A nanobody against the Clp protease adapter ClpS

The surface that this nanobody covers on ClpS, the bacterial ATP-dependent Clp protease adapter protein, has two parts. A largely polar loop offers backbone groups for hydrogen bonding, and the neighbouring helices present aliphatic and aromatic side chains interspersed with polar ones.

Target sequence: MAHETPKTGGEVLEKPKPKSKRPEMFKVVLLNDDYTTMEFVVHVLQAVFNKPAPDAYRIMMQIHVKGRGICGVYTYEIAETKVSAVHAMAQDEGFPLRATIEEA

Starting nanobody: EVQLVESGGGLVQPGGSLTLSCAASGFTFSISYMAWYRQAPGKKRELVAGIDIFDVAEYDDSVKGRFTISRDNAKNSVYLQMNSLRAEDTAVYYCARVLFPMGGRVDIVWGQGTLVTVSS

Predicted complex (target, then binder):
């Protein structure tokens, strides 16, 4: 943030380019909608994310109140698998429930 | 497509017992909140008992200790065991699936009801 880039020639900027590093871990996030039931969300949190019932209710309430809730942190490949499982389960029940992946 | 079919209503003497049953189809029963409501003549339909997906039950104060709600996910069925019946328990009893959308209004899917009459 306090980086100052010279605007004129004759001064060498010695800062190395930051290495681009992909995060190793990713959040899976569930998003609110007007149709998916609270009970189905609790079920998904238990079946897909292995949450005990009190934690599943807490996360479900976060989705309800805040519009989204973090379900867990995983490697990218595991996160993708869990998102696919959520969407398959939701499709089978006719719910529009969506999950997304974010860098941790 | 959702169907809730109640059975077990009838005439019973005060102090007697009845078991109501509700067979459900057309939805995934094991992940649904299920309830019994009742409606006496001239009164609003009111919650009697509800049961969540973890078998945790709630009861109206007027029936606590006398009624027991249970579910059997293998049979897609919910039950109401009614003991120590009183004249004021006379009503049509409705099986219900209660939907709690995360962002929408509560919705209720009703059965057709079964009449319980408690009379001498």
């Amino acid at each position: 943030m306090a980086h100052e880039t010279p605007k004129t020639g004759g001064e060498v900027l010695e800062k190395p380019k930051p290495k681009s590093k992909r995060p190793e871990m990713f959040k899976v996030v569930l998003l609110n909608d007007d149709y998916t039931t609270m009970e189905f969300v609790v079920h998904v949190l238990q079946a897909v994310f292995n949450k005990p019932a009190p934690d599943a209710y807490r996360i479900m309430m976060q989705i309800h109140v805040k519009g989204r809730g973090i379900c867990g942190v995983y490697t990218y490949e595991i996160a993708e698998t869990k998102v696919s499982a959520v969407h398959a389960m939701a499709q089978d029940e006719g719910f529009p429930l969506r999950a997304t992946i974010e860098e941790a | 497509e959702v169907q809730l079919v109640e059975s077990g209503g009838g005439l019973v003497q005060p102090g007697g017992s009845l078991t109501l049953s509700c067979a459900a189809s057309g939805f995934t029963f094991s992940i649904s909140y299920m309830a019994w409501y009742r409606q006496a003549p001239g009164k609003k339909r009111e919650l009697v008992a509800g049961i969540d997906i973890f078998d945790v039950a709630e009861y109206d104060d007027s029936v606590k200790g006398r009624f027991t709600i249970s579910r059997d996910n293998a049979k897609n069925s919910v039950y109401l065991q009614m003991n120590s019946l009183r004249a004021e328990d006379t009503a049509v009893y409705y099986c219900a699936r209660v939907l709690f959308p995360m962002g929408g209004r509560v919705d209720i899917v009703w059965g057709q009801g079964t009449l319980v009459t408690v009379s001498s």

Residues are numbered sequentially along each chain, without an antibody numbering scheme. Of the binder's three recognition loops, CDR1 initially meets target Phe40, His43 and Glu93, while CDR2 lies against helical residues between Glu39 and Tyr57. CDR3 follows the target loop from Asn32 to Thr37 and reaches the adjoining helices.

All structures and binding outcomes here are computational estimates, and none has been measured. Each round alters the baseline, meaning the best design up to that point, and is judged against it.

1. Phe54Ile in CDR2 and Phe100Ile in CDR3 are together expected to hurt, and the baseline stands. Binder Phe54 touches target Val42, Gln46, Ala53 and Tyr57, whereas isoleucine reaches only Tyr57. Position 100 keeps its packing and backbone hydrogen bond with target Met38, and binder Ile53 gains target His43. Two aromatic rings disappear at once, so the loss cannot be assigned to either.

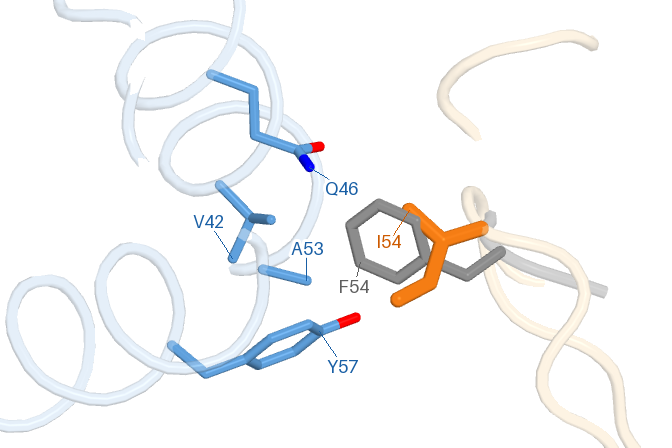
Phe54Ile is shown beside target Val42, Gln46, Ala53 and Tyr57, with the old side chain gray, the new one orange and target residues blue. The close-ups each come from a single predicted structure, whose polar contacts are dashed; the text follows the consensus of the predictions, so the two can differ.

2. With Asp52Asn and Ile53Leu, both in CDR2, predicted affinity rises sharply, and the pair enters the baseline. Binder Asp52 only grazes target Tyr57, but the neutral amide of asparagine forms a hydrogen bond with it. Leucine, branched farther from the backbone than isoleucine, keeps target Val42 and exchanges Glu39 for His43. In CDR3, the backbone hydrogen bond of Gly103 moves from target Asp33 to Asp34. The new polar contact and the altered packing may both contribute, but their effects are not separated.

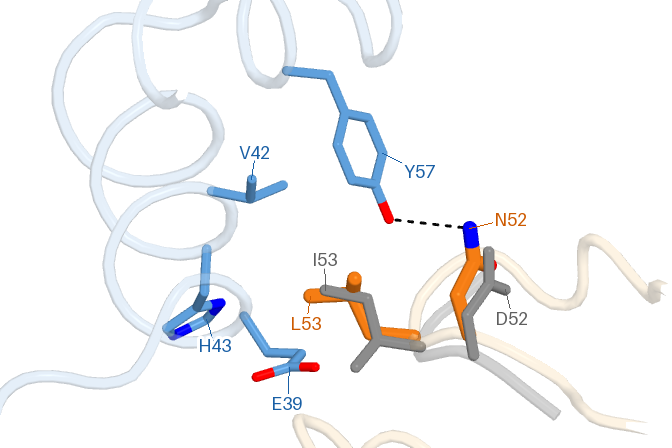
Asp52Asn and Ile53Leu are shown with target Glu39, Val42, His43 and Tyr57.

3. Phe54Val is expected to help and is carried forward. Of the phenyl ring's helical partners, the small valine retains only target Ala53, while neighbouring binder Leu53 adds target Glu39. Less bulk at position 54 may let the rest of CDR2 settle more comfortably. The outcome also cautions against blaming the first round simply on the loss of this ring.

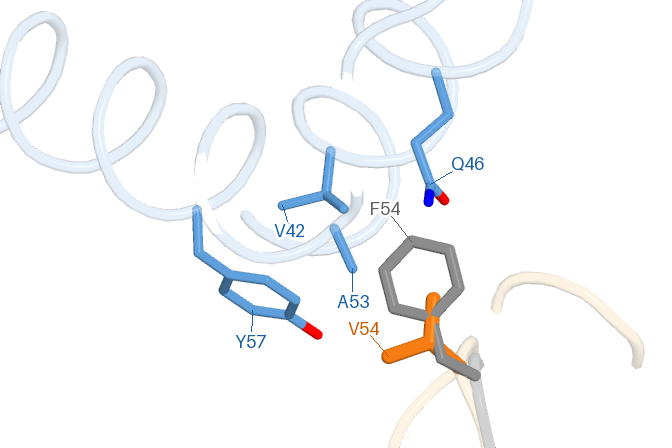
Phe54Val is shown with target Val42, Gln46, Ala53 and Tyr57.

4. After Val54Tyr, predicted affinity falls steeply, so valine stays. Tyrosine gives up target Ala53, lies against Val42 and Tyr57, and hydrogen-bonds to Gln46. Elsewhere, binder Leu53 loses target His43, binder Met102 trades packing against target Met60 and His64 for Asn32 and Thr36, and the binder's Gly103 backbone bonds to Asn32. A large ring here appears to win local contacts at the expense of the wider fit.

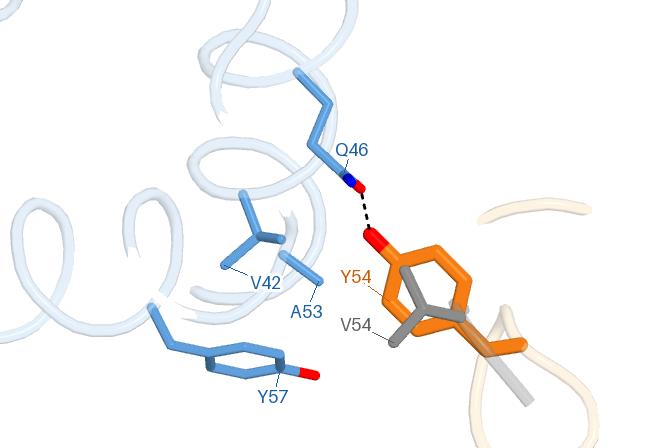
Val54Tyr is shown with target Val42, Gln46, Ala53 and Tyr57.

5. Leu53Tyr, in CDR2, is expected to hurt badly and is set aside. Leucine rests against target Glu39, Val42 and His43, along one face of a helix. The variant cannot be placed reliably on the target, so its contacts are unknown. A long, rigid phenol may be too large for a site that accommodates leucine or isoleucine.

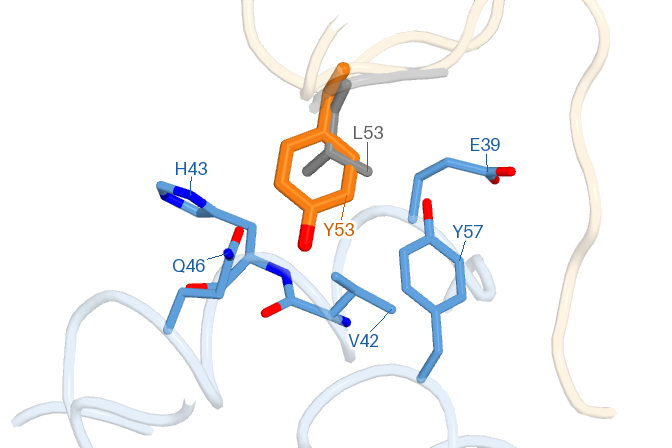
Leu53Tyr is laid onto the earlier design's pose, beside target Glu39, Val42, His43, Gln46 and Tyr57.

6. Tyr33Arg in CDR1 makes predicted affinity fall, and the baseline keeps its tyrosine. Both side chains lie against target Glu39. Arginine might seem a natural partner for that carboxylate, yet no salt bridge appears in the model, and the contacts leave the loss unexplained.

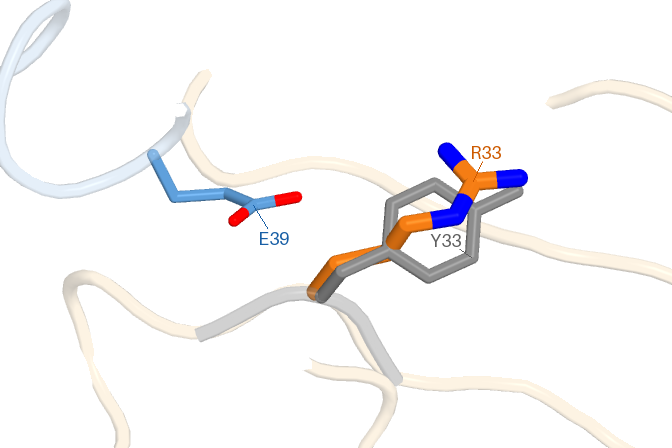
Tyr33Arg is shown with target Glu39.

7. Met102Asn in CDR3 brings a large fall in predicted affinity and is not kept. In the baseline, methionine nestles among target Met38, Val41, Met60, Ile63 and His64, while its backbone hydrogen-bonds to Thr36 and His64. No dependable bound arrangement emerges for the variant. A short, polar amide is probably a poor substitute for a flexible thioether in this mostly hydrophobic pocket, where it would shed water with little compensation.

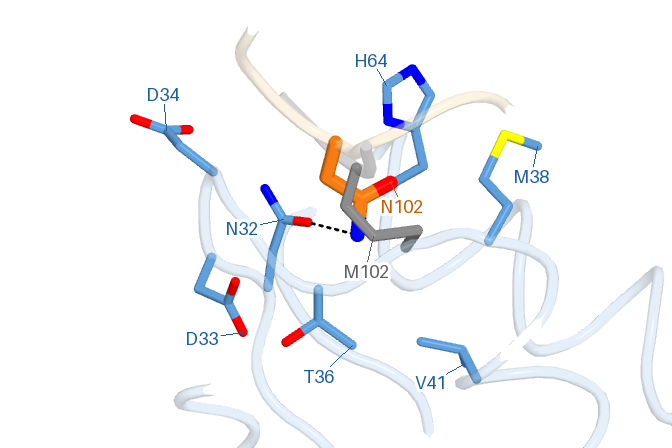
Met102Asn is shown with target Asn32, Asp33, Asp34, Thr36, Met38, Val41 and His64.

8. Ile31Leu in CDR1, combined with Asn52Ile in CDR2, is expected to hurt greatly, and neither is retained. In the baseline, binder Ile31 contacts target Phe40 and His43, and binder Asn52 hydrogen-bonds to target Tyr57. Leucine alters the shape of the first side chain, and isoleucine removes the hydrogen-bonding group of the second. The variant's position on the target is uncertain, and either change or both could be responsible.

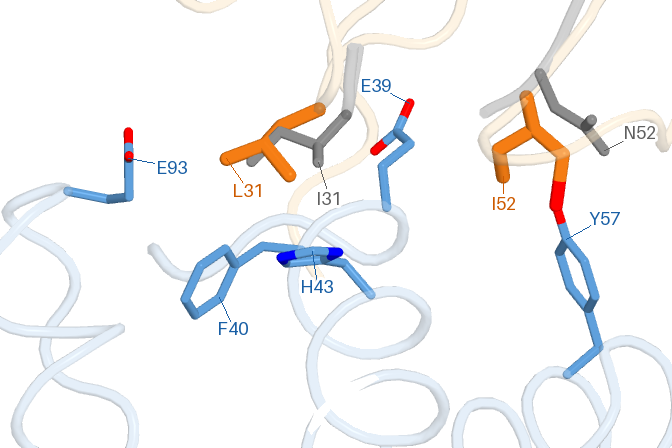
Ile31Leu and Asn52Ile are shown with target Glu39, Phe40, His43, Tyr57 and Glu93.

9. With Ile31Ser alone, predicted affinity falls sharply, leaving the baseline as it is. The modelled complex is too uncertain to interpret. Small, polar serine offers little of the hydrocarbon surface that isoleucine sets against the rings of target Phe40 and His43, which suggests that this nonpolar contact is an important support for CDR1.

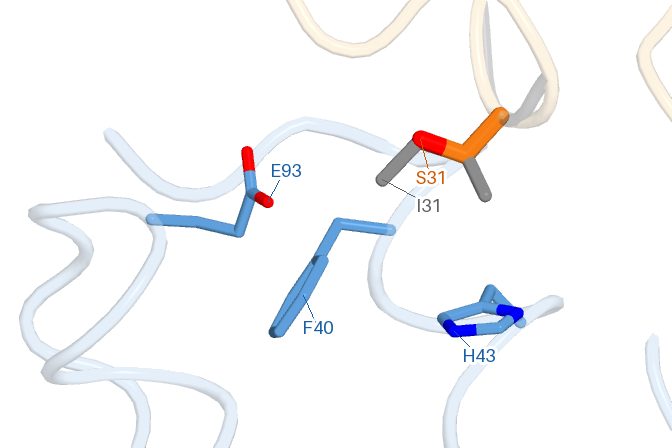
Ile31Ser is laid onto the earlier design's pose, beside target Phe40, His43 and Glu93.

10. Ile31Gln in CDR1 and Met102Thr in CDR3 are jointly expected to hurt severely, and both are dropped. The variant has no trustworthy placement. More polar side chains replace both the isoleucine that meets target Phe40 and His43 and the methionine that reaches toward target Met60 and Ile63. The outcome agrees with the single changes at these positions, although the share of each is unknown.

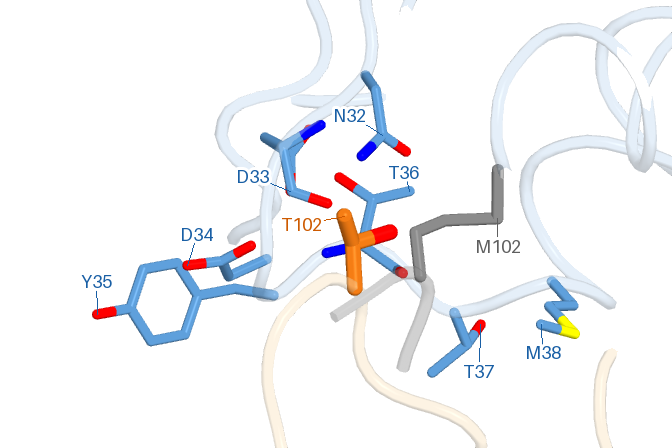
Met102Thr is laid onto the earlier design's pose, beside the target stretch from Asn32 to Met38.

11. On making Pro101Arg in CDR3, predicted affinity rises, and arginine joins the baseline. Proline simply rests against target Tyr35, whereas arginine keeps that contact and adds a hydrogen bond to the Tyr35 backbone. Binder Met102 gains a backbone hydrogen bond to target Asn32 and packing against Thr36, and binder Leu53 reaches target Tyr57. Binder Gly103 loses its bond to target Asp34. The benefit may come from the added bonds or from releasing proline's constraint on the backbone.

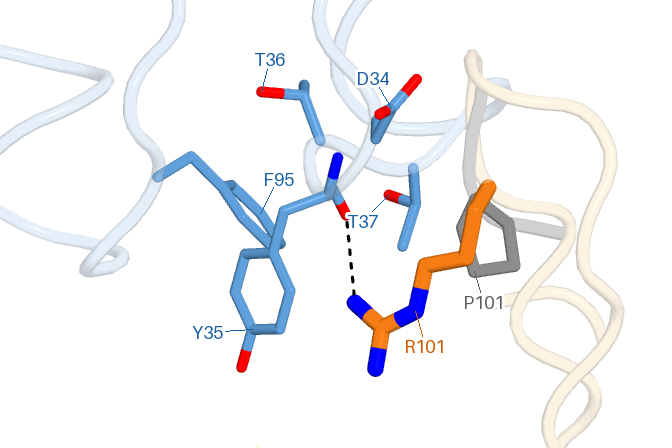
Pro101Arg is shown with target Asp34, Tyr35, Thr36, Thr37 and Phe95.

12. Gly103Thr in CDR3 leaves predicted affinity about level, so glycine remains. In this baseline, glycine makes a backbone hydrogen bond with target Asp33, and threonine replaces it with packing against Asp34. Binder Ile31 also picks up target Glu93, and binder Met102 picks up Thr37. The added packing may roughly offset the lost bond.

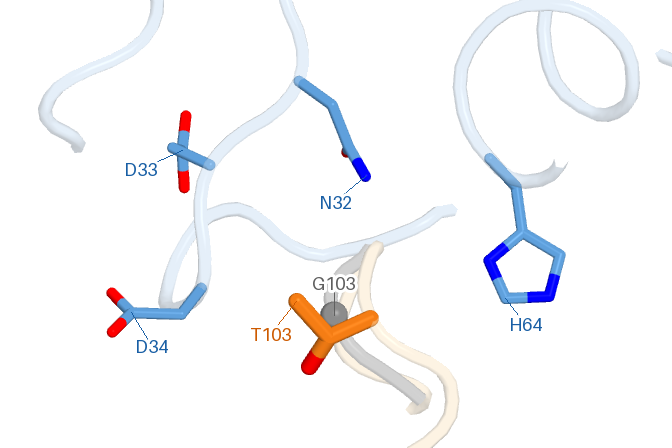
Gly103Thr is shown with target Asn32, Asp33, Asp34 and His64.

13. Arg101Trp is expected neither to help nor to hurt appreciably, and it is not adopted. The indole spreads over target Tyr35, Thr36, Thr37 and Phe95 but lacks arginine's hydrogen bond to the Tyr35 backbone. Binder Met102 gains packing against target Asn32, while binder Gly103 loses its bond to Asp33. Broad aromatic contact seems to serve about as well as arginine's polar interaction, so a positive charge appears unnecessary.

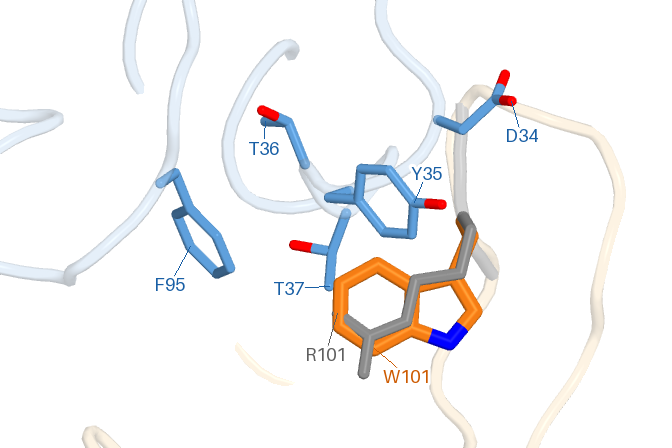
Arg101Trp is shown with target Asp34, Tyr35, Thr36, Thr37 and Phe95.

14. Thr28Ala in CDR1 makes little difference to predicted affinity, and the baseline keeps threonine. Its hydrogen bond to target Glu93 disappears, and alanine only brushes that residue. The bond evidently adds little in the model, perhaps because water can satisfy the two partners nearly as well.

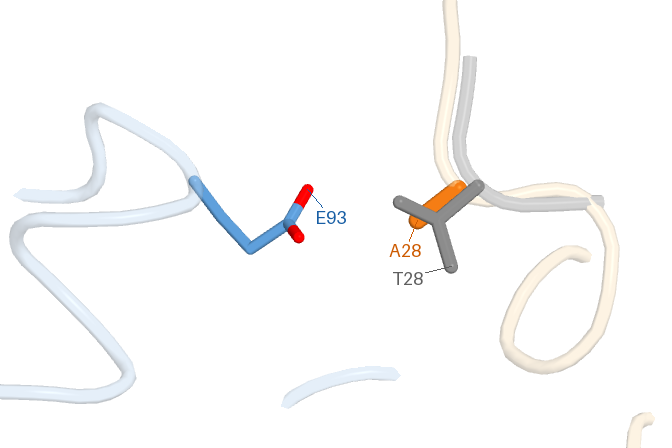
Thr28Ala is shown with target Glu93.

15. With Arg101Phe, predicted affinity holds roughly steady, and arginine stays. The phenyl ring meets target Tyr35 and Thr37 without bonding to the Tyr35 backbone. As with tryptophan, binder Met102 gains packing against target Asn32 and binder Gly103 loses its bond to Asp33. Since arginine, tryptophan and phenylalanine fare alike, their advantage over proline plausibly lies in greater reach or a freer backbone.

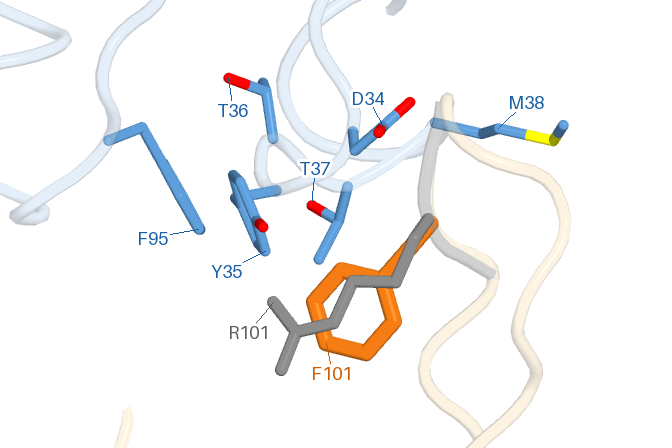
Arg101Phe is shown with target Asp34, Tyr35, Thr36, Thr37, Met38 and Phe95.

16. Met102Trp is expected to hurt, and methionine is retained. Tryptophan keeps methionine's packing partners and adds target Leu31, Asn32, Asp33 and Leu97. Its backbone still bonds to target Thr36 and His64 but no longer to Asn32, and the bond from binder Gly103 shifts from target Asp33 to Asp34. The penalty is milder than with asparagine, suggesting that the pocket accepts a bulky hydrophobic group more readily than a short polar one, though perhaps with some crowding.

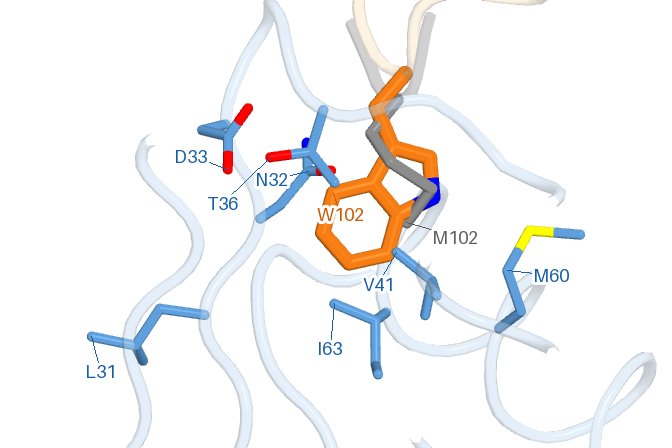
Met102Trp is shown with target Leu31, Asn32, Asp33, Thr36, Val41, Met60 and Ile63.

The best design of the series is the baseline set in round 11, carrying Asp52Asn, Ile53Leu, Phe54Val and Pro101Arg. Its predicted affinity is far above that of the starting nanobody, and its interface is modelled with confidence.

Final nanobody: EVQLVESGGGLVQPGGSLTLSCAASGFTFSISYMAWYRQAPGKKRELVAGINLVDVAEYDDSVKGRFTISRDNAKNSVYLQMNSLRAEDTAVYYCARVLFRMGGRVDIVWGQGTLVTVSS

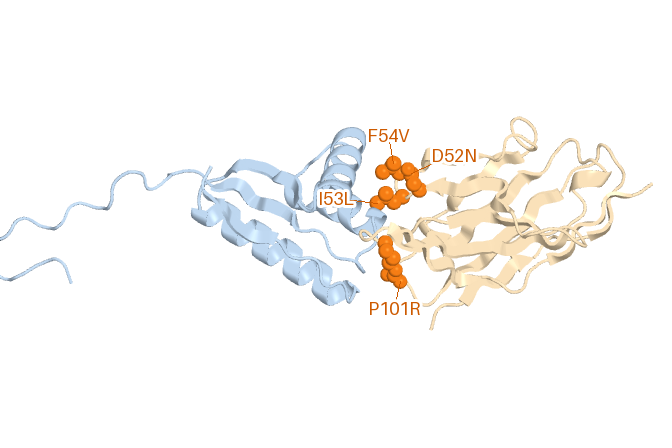
The whole final complex is shown with ClpS pale blue, the nanobody pale orange and the side chains that differ from the start as orange spheres.

Against this face of ClpS, the predictions favor a binder whose CDR3 backbone pairs with the target at Asp33, Thr36 and Met38 and places a flexible, nonpolar Met102 in the adjoining pocket. They also favor binder Ile31 against target Phe40 and His43, and tyrosine over arginine at binder position 33. In CDR2, the preferred combination is a neutral hydrogen-bonding Asn52 facing target Tyr57, an aliphatic Leu53 on the helix and a compact Val54.

The predictions allow more freedom at binder position 101, where arginine or a large aromatic residue serves in place of proline, and they tolerate alanine at 28 and threonine at 103. They argue against small polar side chains at binder positions 31 and 102, tyrosine at 53 or 54, and tryptophan at 102. At positions 54 and 102 especially, the modelled preference is for the side chain that fits, even when a larger one touches more of the target.